Researcher: The target is a bacterial iron-only hydrogenase system regulator, with this sequence: MTTGGKRLSVVGIIVFDRENSAAKVNEILSKFSDLIIGRMGIPYRERGISVIALIVDATTDELGALTGQLGRVPGVKVKSAVTA

The starting design is a 92-residue minibinder: HLTEPEIQAKIHKILLDALIAKQEILKEFIEEEEDEEQRNWLKYFLKNIKKIYKAVKAIKPTKGIIEKFNAIARKYLPGAEVDFEALLKVVQ

This is the structural model for those sequences.
């Protein structure tokens, strides 16, 4: 598979304070690390939510795989938008 | 093959477009959030993303734009973890 057809997208992730959800999110992001070219995360020291924003360089299929896996994690909401 | 000024301008535009996309995504999360405390926090986050956007928009796209972006982001969102070093590889 070639890397042709990649587009820059923003992925917004909200992790609600749920057992092990942050660890699962980090595991998924590690699997897709080759696609992630920028990130800004704010870890909460208090209970509540964590907000992660990613810039990803991905084909539609790769973006769908990332967002689909993130969306299956309990307590996680994910949305994306293609930039550029 | 991009010149150095063209690379910096492209990076600046990508960061601005990403901040616009983040704002739109946050607005959607706010509309969906039923818990008032969580919604208020999301509004606070959106407010600071808007401040970052205005500050980044006001700077010229020069060498070191990623470092300037990171400094601005941390100013408004203390404790933020920001990593955009791979962006240079994609833009070239």
């Amino acid at each position: 598979m070639t890397t042709g057809g990649k587009r820059l997208s923003v992925v917004g992730i909200i992790v609600f304070d749920r057992e092990n959800s942050a660890a699962k999110v980090n595991e998924i992001l590690s699997k897709f690390s080759d696609l992630i070219i920028g990130r800004m995360g704010i870890p909460y020291r208090e209970r509540g939510i964590s907000v992660i924003a990613l810039i990803v360089d991905a084909t539609t299929d790769e973006l769908g795989a990332l967002t689909g896996q993130l969306g299956r994690v309990p307590g996680v909401k994910v949305k994306s938008a293609v930039t550029a | 093959h991009l010149t150095e000024p063209e690379i910096q301008a492209k990076i600046h535009k990508i960061l601005l477009d990403a901040l616009i996309a983040k704002q739109e995504i946050l607005k959607e999360f706010i509309e969906e959030e039923e818990d008032e405390e969580q919604r208020n926090w999301l509004k606070y986050f959106l407010k600071n993303i808007k401040k970052i956007y205005k500050a980044v928009k006001a700077i010229k796209p020069t060498k070191g734009i990623i470092e300037k972006f990171n400094a601005i982001a941390r100013k408004y969102l203390p404790g933020a973890e920001v990593d955009f070093e791979a962006l240079l590889k994609v833009v070239q």

How does it sit on the target?

Modeller: The structures are predictions, and every verdict on binding is computed from them rather than measured. The binder's first helix lies across the target's sheet, with Ile25 and Phe29 making broad contact. From the second helix, Trp41 and Phe45 reach the patch around target Val51. A short binder strand, Glu81 to Asp83, pairs with the backbone of target Gly41 and Arg39, and the fourth helix covers target Ile37.

Researcher: What does Ile25Ala do in the binder's first helix?

Modeller: Ile25 rests against target Val10, Lys79, Ser80 and Ala81. The change is a large predicted loss. Alanine keeps no steady contact, probably because a methyl group cannot reach the sheet.

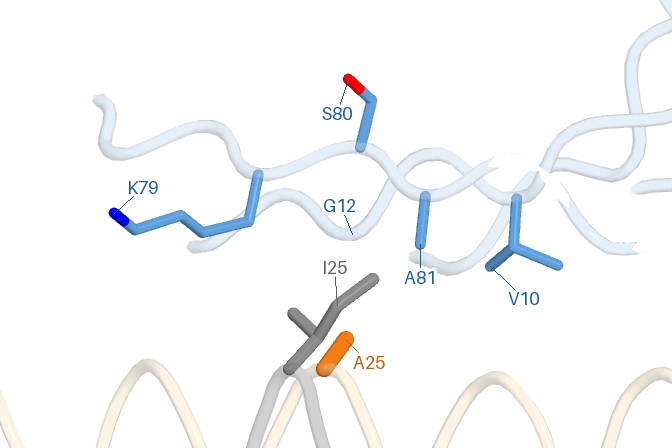
Ile25Ala near target Val10, Lys79 and Ala81, with the old side chain gray, the new one orange and target residues blue. Dashes in these pictures mark polar contacts in a single prediction; some don't hold up in repeat predictions, and the text doesn't count them.

Researcher: And Val90Tyr, in the fourth helix?

Modeller: Val90 touches target Ile37. Tyrosine is expected to help, and this becomes the working design. It keeps that contact and adds target Leu8 and Asp57, suggesting that the longer ring covers surface beyond valine's reach.

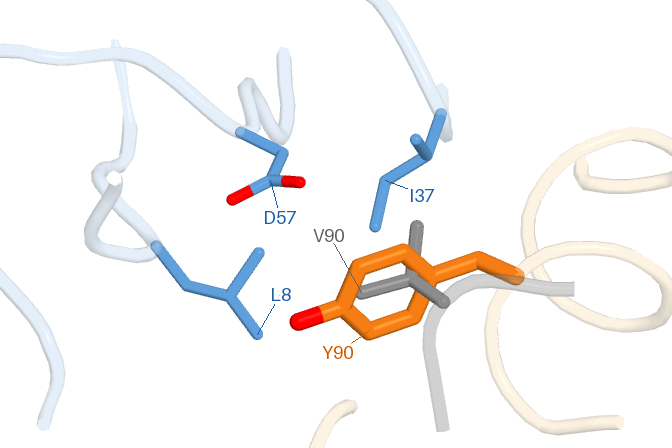
Val90Tyr with target Leu8, Ile37 and Asp57.

Researcher: What about Ala86Asn in the same helix?

Modeller: Ala86 also lies against target Ile37. Predicted affinity is about level with the working design, so alanine stays. Asparagine retains the contact and hydrogen-bonds to the backbone of target Ile36, which may only repay the cost of taking its amide out of water.

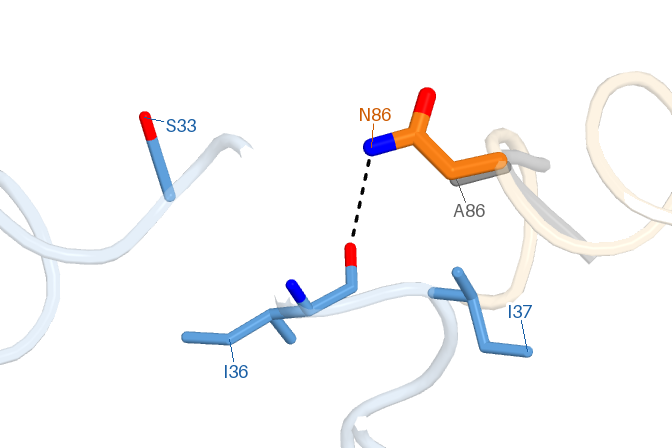
Ala86Asn beside target Ser33, Ile36 and Ile37.

Researcher: Suppose Glu28Tyr and Phe29Ala come together in the first helix.

Modeller: Glu28 leans on target Lys79, while Phe29 covers target Gly12, Ile14 and Lys77 through Lys79. The pair is strongly disfavored by the calculation and is dropped. Tyr28 meets target Lys77 and Lys79, but Ala29 only grazes target Ile14 and Phe16. The binder shifts, gaining some contacts elsewhere while its Ile25 loses target Val10, Ser80 and Ala81. Removing the phenyl ring is a plausible cause, though neither change is isolated.

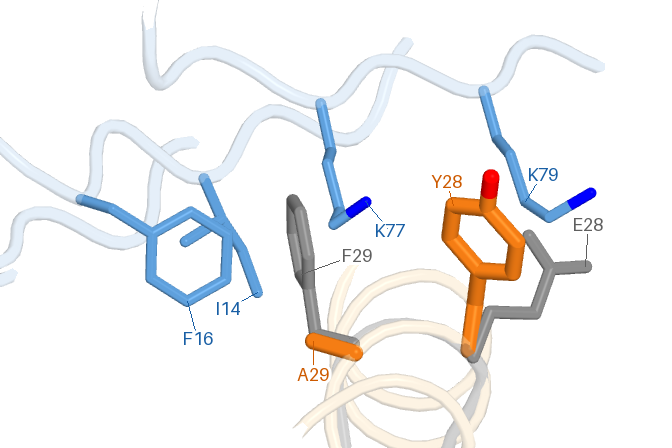
Glu28Tyr and Phe29Ala near target Ile14, Phe16, Lys77 and Lys79, with the old binder laid onto the new pose.

Researcher: How does Leu87Trp fare in the fourth helix?

Modeller: Leu87 touches target Ile37 and shares a backbone hydrogen bond with it. Predicted affinity falls sharply, so leucine stays. Tryptophan still touches and hydrogen-bonds to Ile37, and also reaches target Ile55. The contacts don't explain the loss, although the bulky ring may be hard to accommodate.

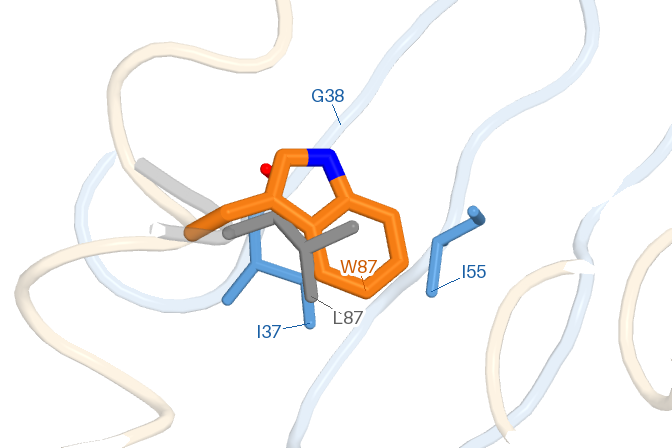
Leu87Trp with target Ile37, Gly38 and Ile55.

Researcher: What of Phe84Gly, in the loop after the binder's strand?

Modeller: Phe84 sits over target Gly38 and Ile55. The variant is a poorer predicted binder and is set aside. Glycine has no steady contact, the strand's backbone bonds to target Gly41 and Arg39 disappear, and binder Trp41 loses target Val51. An anchoring side chain here probably helps hold the neighboring strand in place.

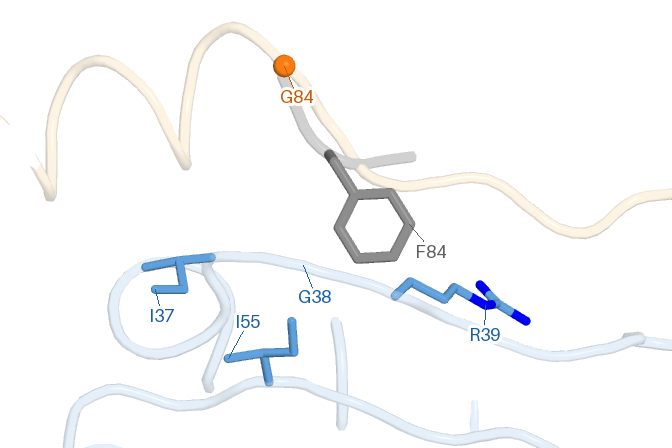
Phe84Gly near target Gly38, Arg39 and Ile55.

Researcher: Within that strand, what does Glu81Val do?

Modeller: Glu81 pairs with target Gly41, backbone to backbone. The prediction is essentially unchanged, and glutamate stays. Valine makes the same bond, which needs no side-chain atoms.

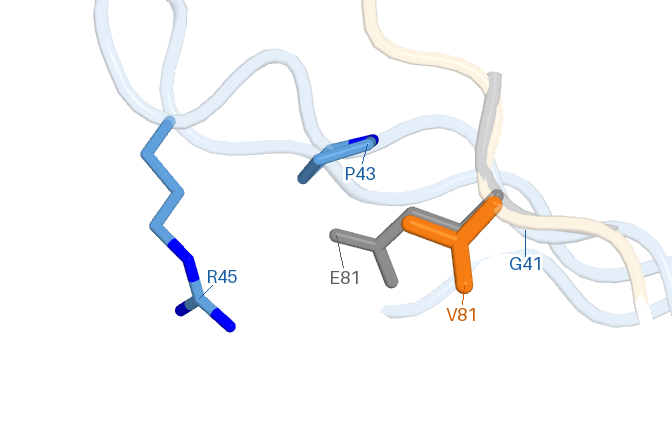
Glu81Val with target Gly41, Pro43 and Arg45.

Researcher: The next step combines Leu15Glu and Glu28Asn in the first helix.

Modeller: Leu15 just brushes target Ile55, and Glu28 contacts target Lys79. Together the changes are expected to hurt badly, and neither is kept. The binder cannot be placed reliably, so there are no new contacts to interpret. A charge replacing leucine might disturb the binder's own packing, but either change could be responsible.

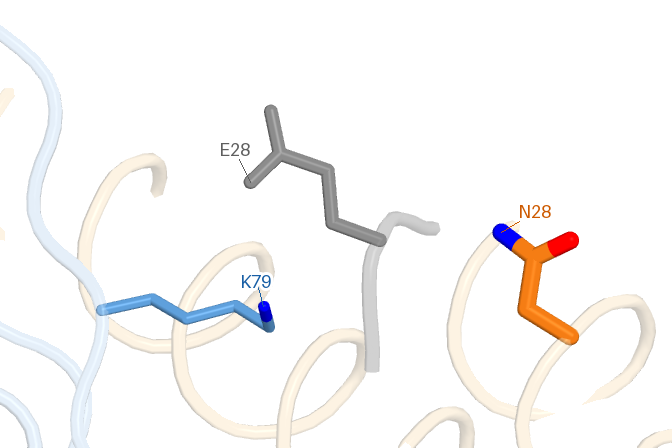
Glu28Asn beside target Lys79, with the variant laid onto the earlier design's pose.

Researcher: Back in the strand, what about Glu81Asp?

Modeller: Glutamate's contact is again the backbone bond to target Gly41. Predicted affinity holds about steady, and the change is not adopted. Aspartate preserves the bond, so shortening the acidic side chain seems immaterial.

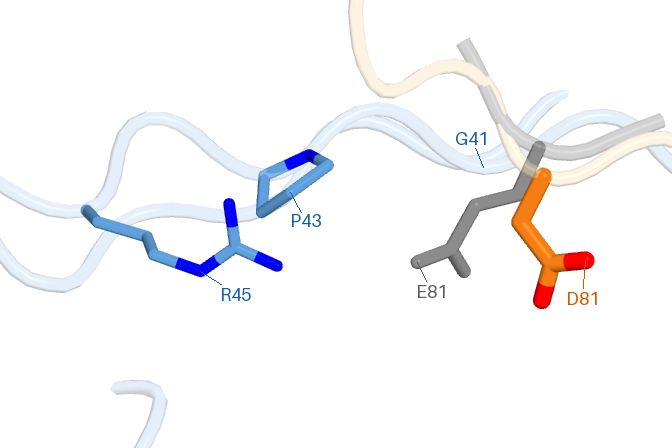
Glu81Asp with target Gly41, Pro43 and Arg45.

Researcher: And Glu81Leu?

Modeller: This puts a sizeable hydrophobic residue where glutamate pairs with target Gly41. The calculation is indifferent, so Glu81 remains. Leucine bonds just as valine and aspartate do, which suggests that this position contributes mainly its backbone.

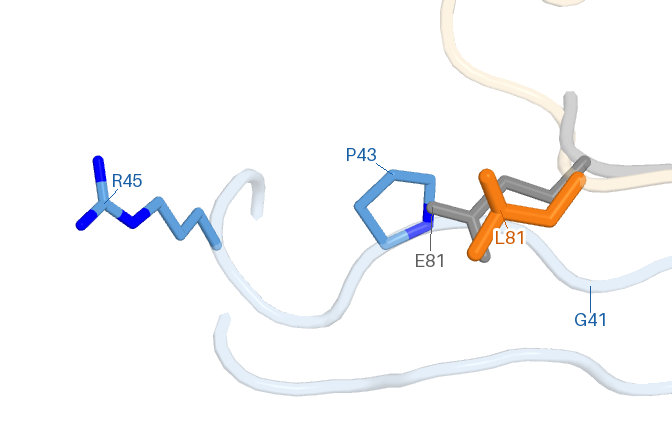
Glu81Leu with target Gly41, Pro43 and Arg45.

Researcher: What happens with Phe29Tyr in the first helix plus Asp83Gly in the strand?

Modeller: Phe29 occupies the patch around target Gly12, Ile14 and Val78, and Asp83 pairs with the backbone of target Arg39. This is a far poorer predicted binder and is discarded. No dependable binding arrangement emerges. The added hydroxyl might fit poorly in that largely nonpolar patch, or glycine might loosen the strand, but the two effects cannot be separated.

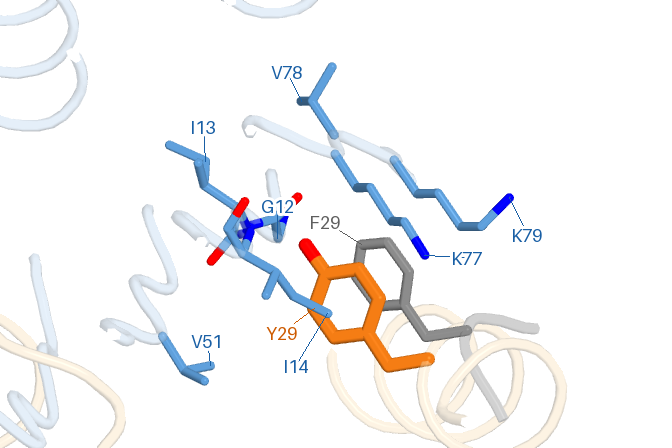
Phe29Tyr near target Gly12, Ile14, Val78 and Lys79, with the variant laid onto the earlier design's pose.

Researcher: How about Glu32Gln, near the end of the first helix?

Modeller: Glu32 forms a salt bridge with target Lys79. Predicted binding is much the same, and glutamate is retained. Glutamine hydrogen-bonds to that lysine, so a neutral polar partner apparently serves about as well.

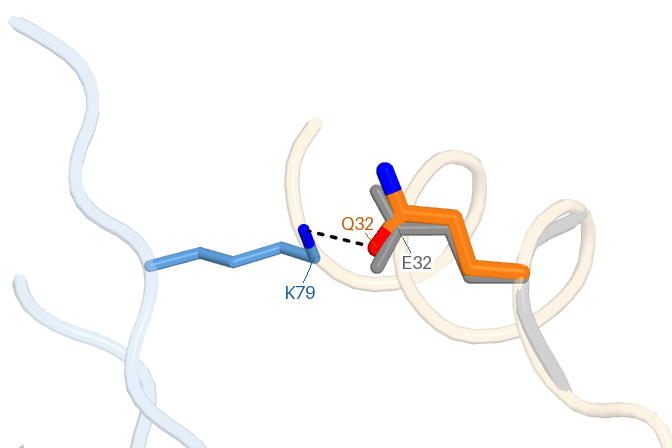
Glu32Gln beside target Lys79.

Researcher: What does Gln38Val do in the second helix?

Modeller: Gln38 lies against target Phe16. The change is a predicted gain and joins Tyr90 in the working design. Valine touches target Ile49 instead, while binder Glu33 loses a salt bridge to target Lys77. A compact hydrophobic group may suit this nonpolar neighborhood better than an amide.

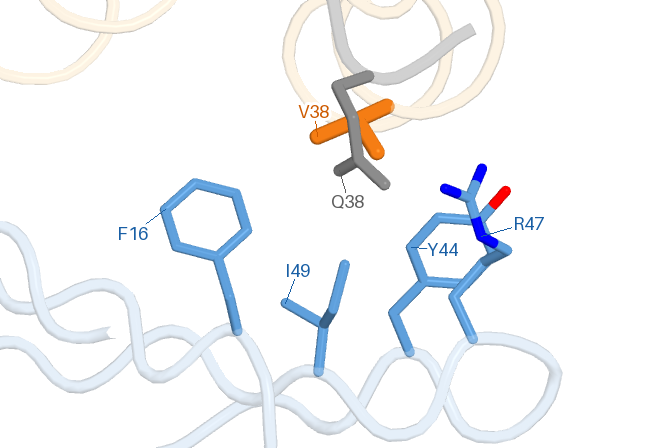
Gln38Val among target Phe16, Tyr44, Arg47 and Ile49.

Researcher: And Ala21Lys in the first helix, together with Phe84Leu in the loop?

Modeller: Ala21 touches target Val10, and Phe84 touches target Gly38 and Ile55. The pair is roughly neutral in the calculation and is not carried forward. Lysine keeps Val10 and extends to target Ala81 and Thr83, leucine holds only Gly38, and binder Phe69 gains target Met40. Leucine may supply anchoring that glycine cannot, or a gain and a loss may cancel.

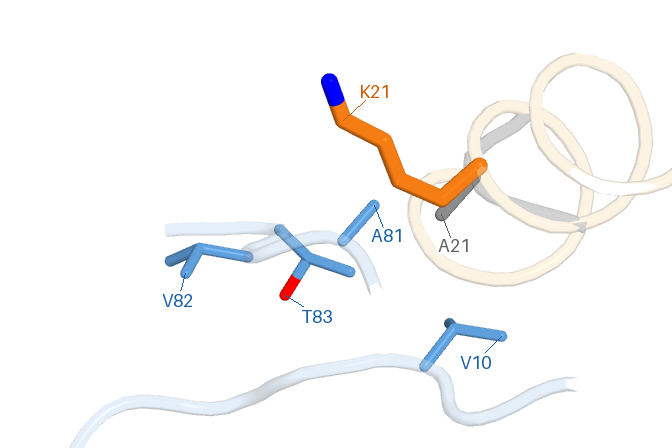
Ala21Lys with target Val10, Ala81 and Thr83.

Researcher: What about Ile52Met in the second helix with Leu87Glu in the fourth?

Modeller: Ile52 scarcely reaches target Met40, whereas Leu87 has its side-chain contact and backbone bond with target Ile37. Predicted affinity falls steeply, and the working design stands. Met52 remains marginal and Glu87 has no steady contact, though binder Leu77 picks up target Met40. Given the tryptophan result, position 87 may need leucine's size as well as its hydrophobicity, but Ile52Met could contribute here.

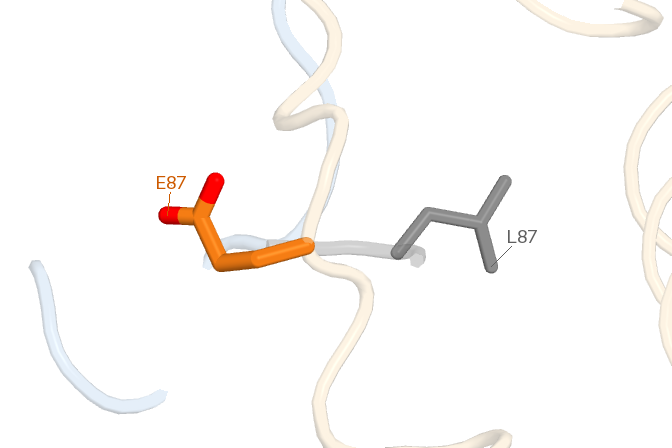
Leu87Glu, with the old binder laid onto the new pose and no target residue close enough to draw.

Researcher: How does Val82Asn fare in the middle of the strand?

Modeller: Val82 rests on target Met40. There is little predicted difference, so valine stays. Asparagine keeps that contact, binder Ile25 gains target Gly12, and binder Phe84 trades target Ile55 for Met40. Small adjustments seem to absorb the polar group.

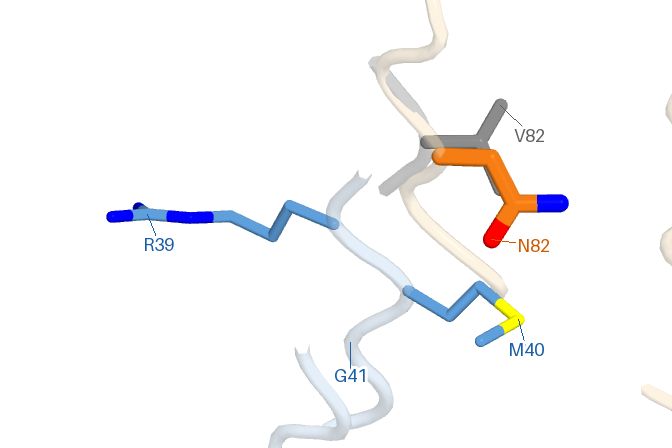
Val82Asn beside target Arg39, Met40 and Gly41.

Researcher: What about Lys22Met in the first helix with Phe45Ile in the second?

Modeller: Lys22 contacts target Ala53, and Phe45 contacts target Ile42 and Val51. The pair is favored by the calculation and enters the working design. Methionine spans target Val10, Gly12 and Ala53, while isoleucine keeps phenylalanine's partners. Binder Glu32 and Glu33 gain salt bridges to target Lys77 and binder Phe69 meets target Met40, although binder Val38 loses target Ile49. An uncharged chain plausibly suits this hydrophobic part of the sheet better than lysine, but the credit belongs to the pair.

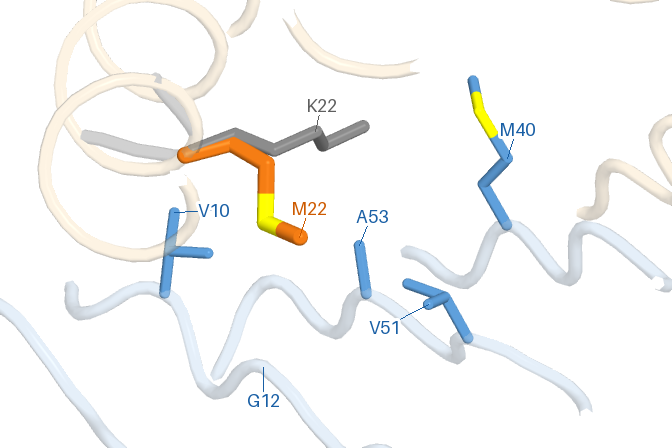
Lys22Met with target Val10, Gly12, Met40, Val51 and Ala53.

Researcher: Which design ranks highest overall?

Modeller: The one carrying Val90Tyr, Gln38Val, Lys22Met and Phe45Ile. It is a far better predicted binder than the start, with a confidently modelled interface. Its sequence is: HLTEPEIQAKIHKILLDALIAMQEILKEFIEEEEDEEVRNWLKYILKNIKKIYKAVKAIKPTKGIIEKFNAIARKYLPGAEVDFEALLKYVQ

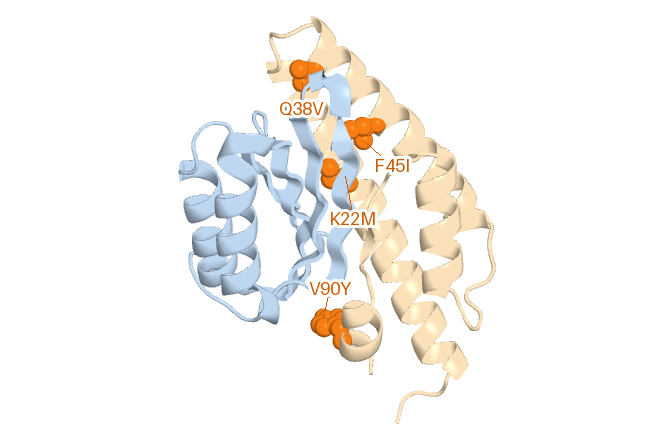
The whole final complex, with the target pale blue, the binder pale orange and side chains that differ from the start as orange spheres.

Researcher: So what does this target want from a binder?

Modeller: The predictions favor well-fitted hydrophobic cover across its sheet. On the binder, that means Ile25 and probably Phe29 over the stretch containing target Val10, Gly12 and Ile14, supported by the Met22 and Ile45 combination. They prefer valine to glutamine at binder position 38, although its direct contact does not persist. Around target Ile37 and Gly38, they favor a substantial nonpolar side chain at binder position 84, leucine at 87 and the longer reach of tyrosine at 90.

The favored designs also keep the strand paired with target Arg39 and Gly41. There is latitude at binder position 81, and the calculation tolerates asparagine at 82 or 86 and glutamine at 32. It argues against trimming Ile25 to alanine, Phe84 to glycine, or enlarging Leu87 to tryptophan. With less certainty, because the changes come in pairs, it also disfavors replacing Phe29, putting glycine in the strand, or placing an acidic residue at binder position 15 or 87.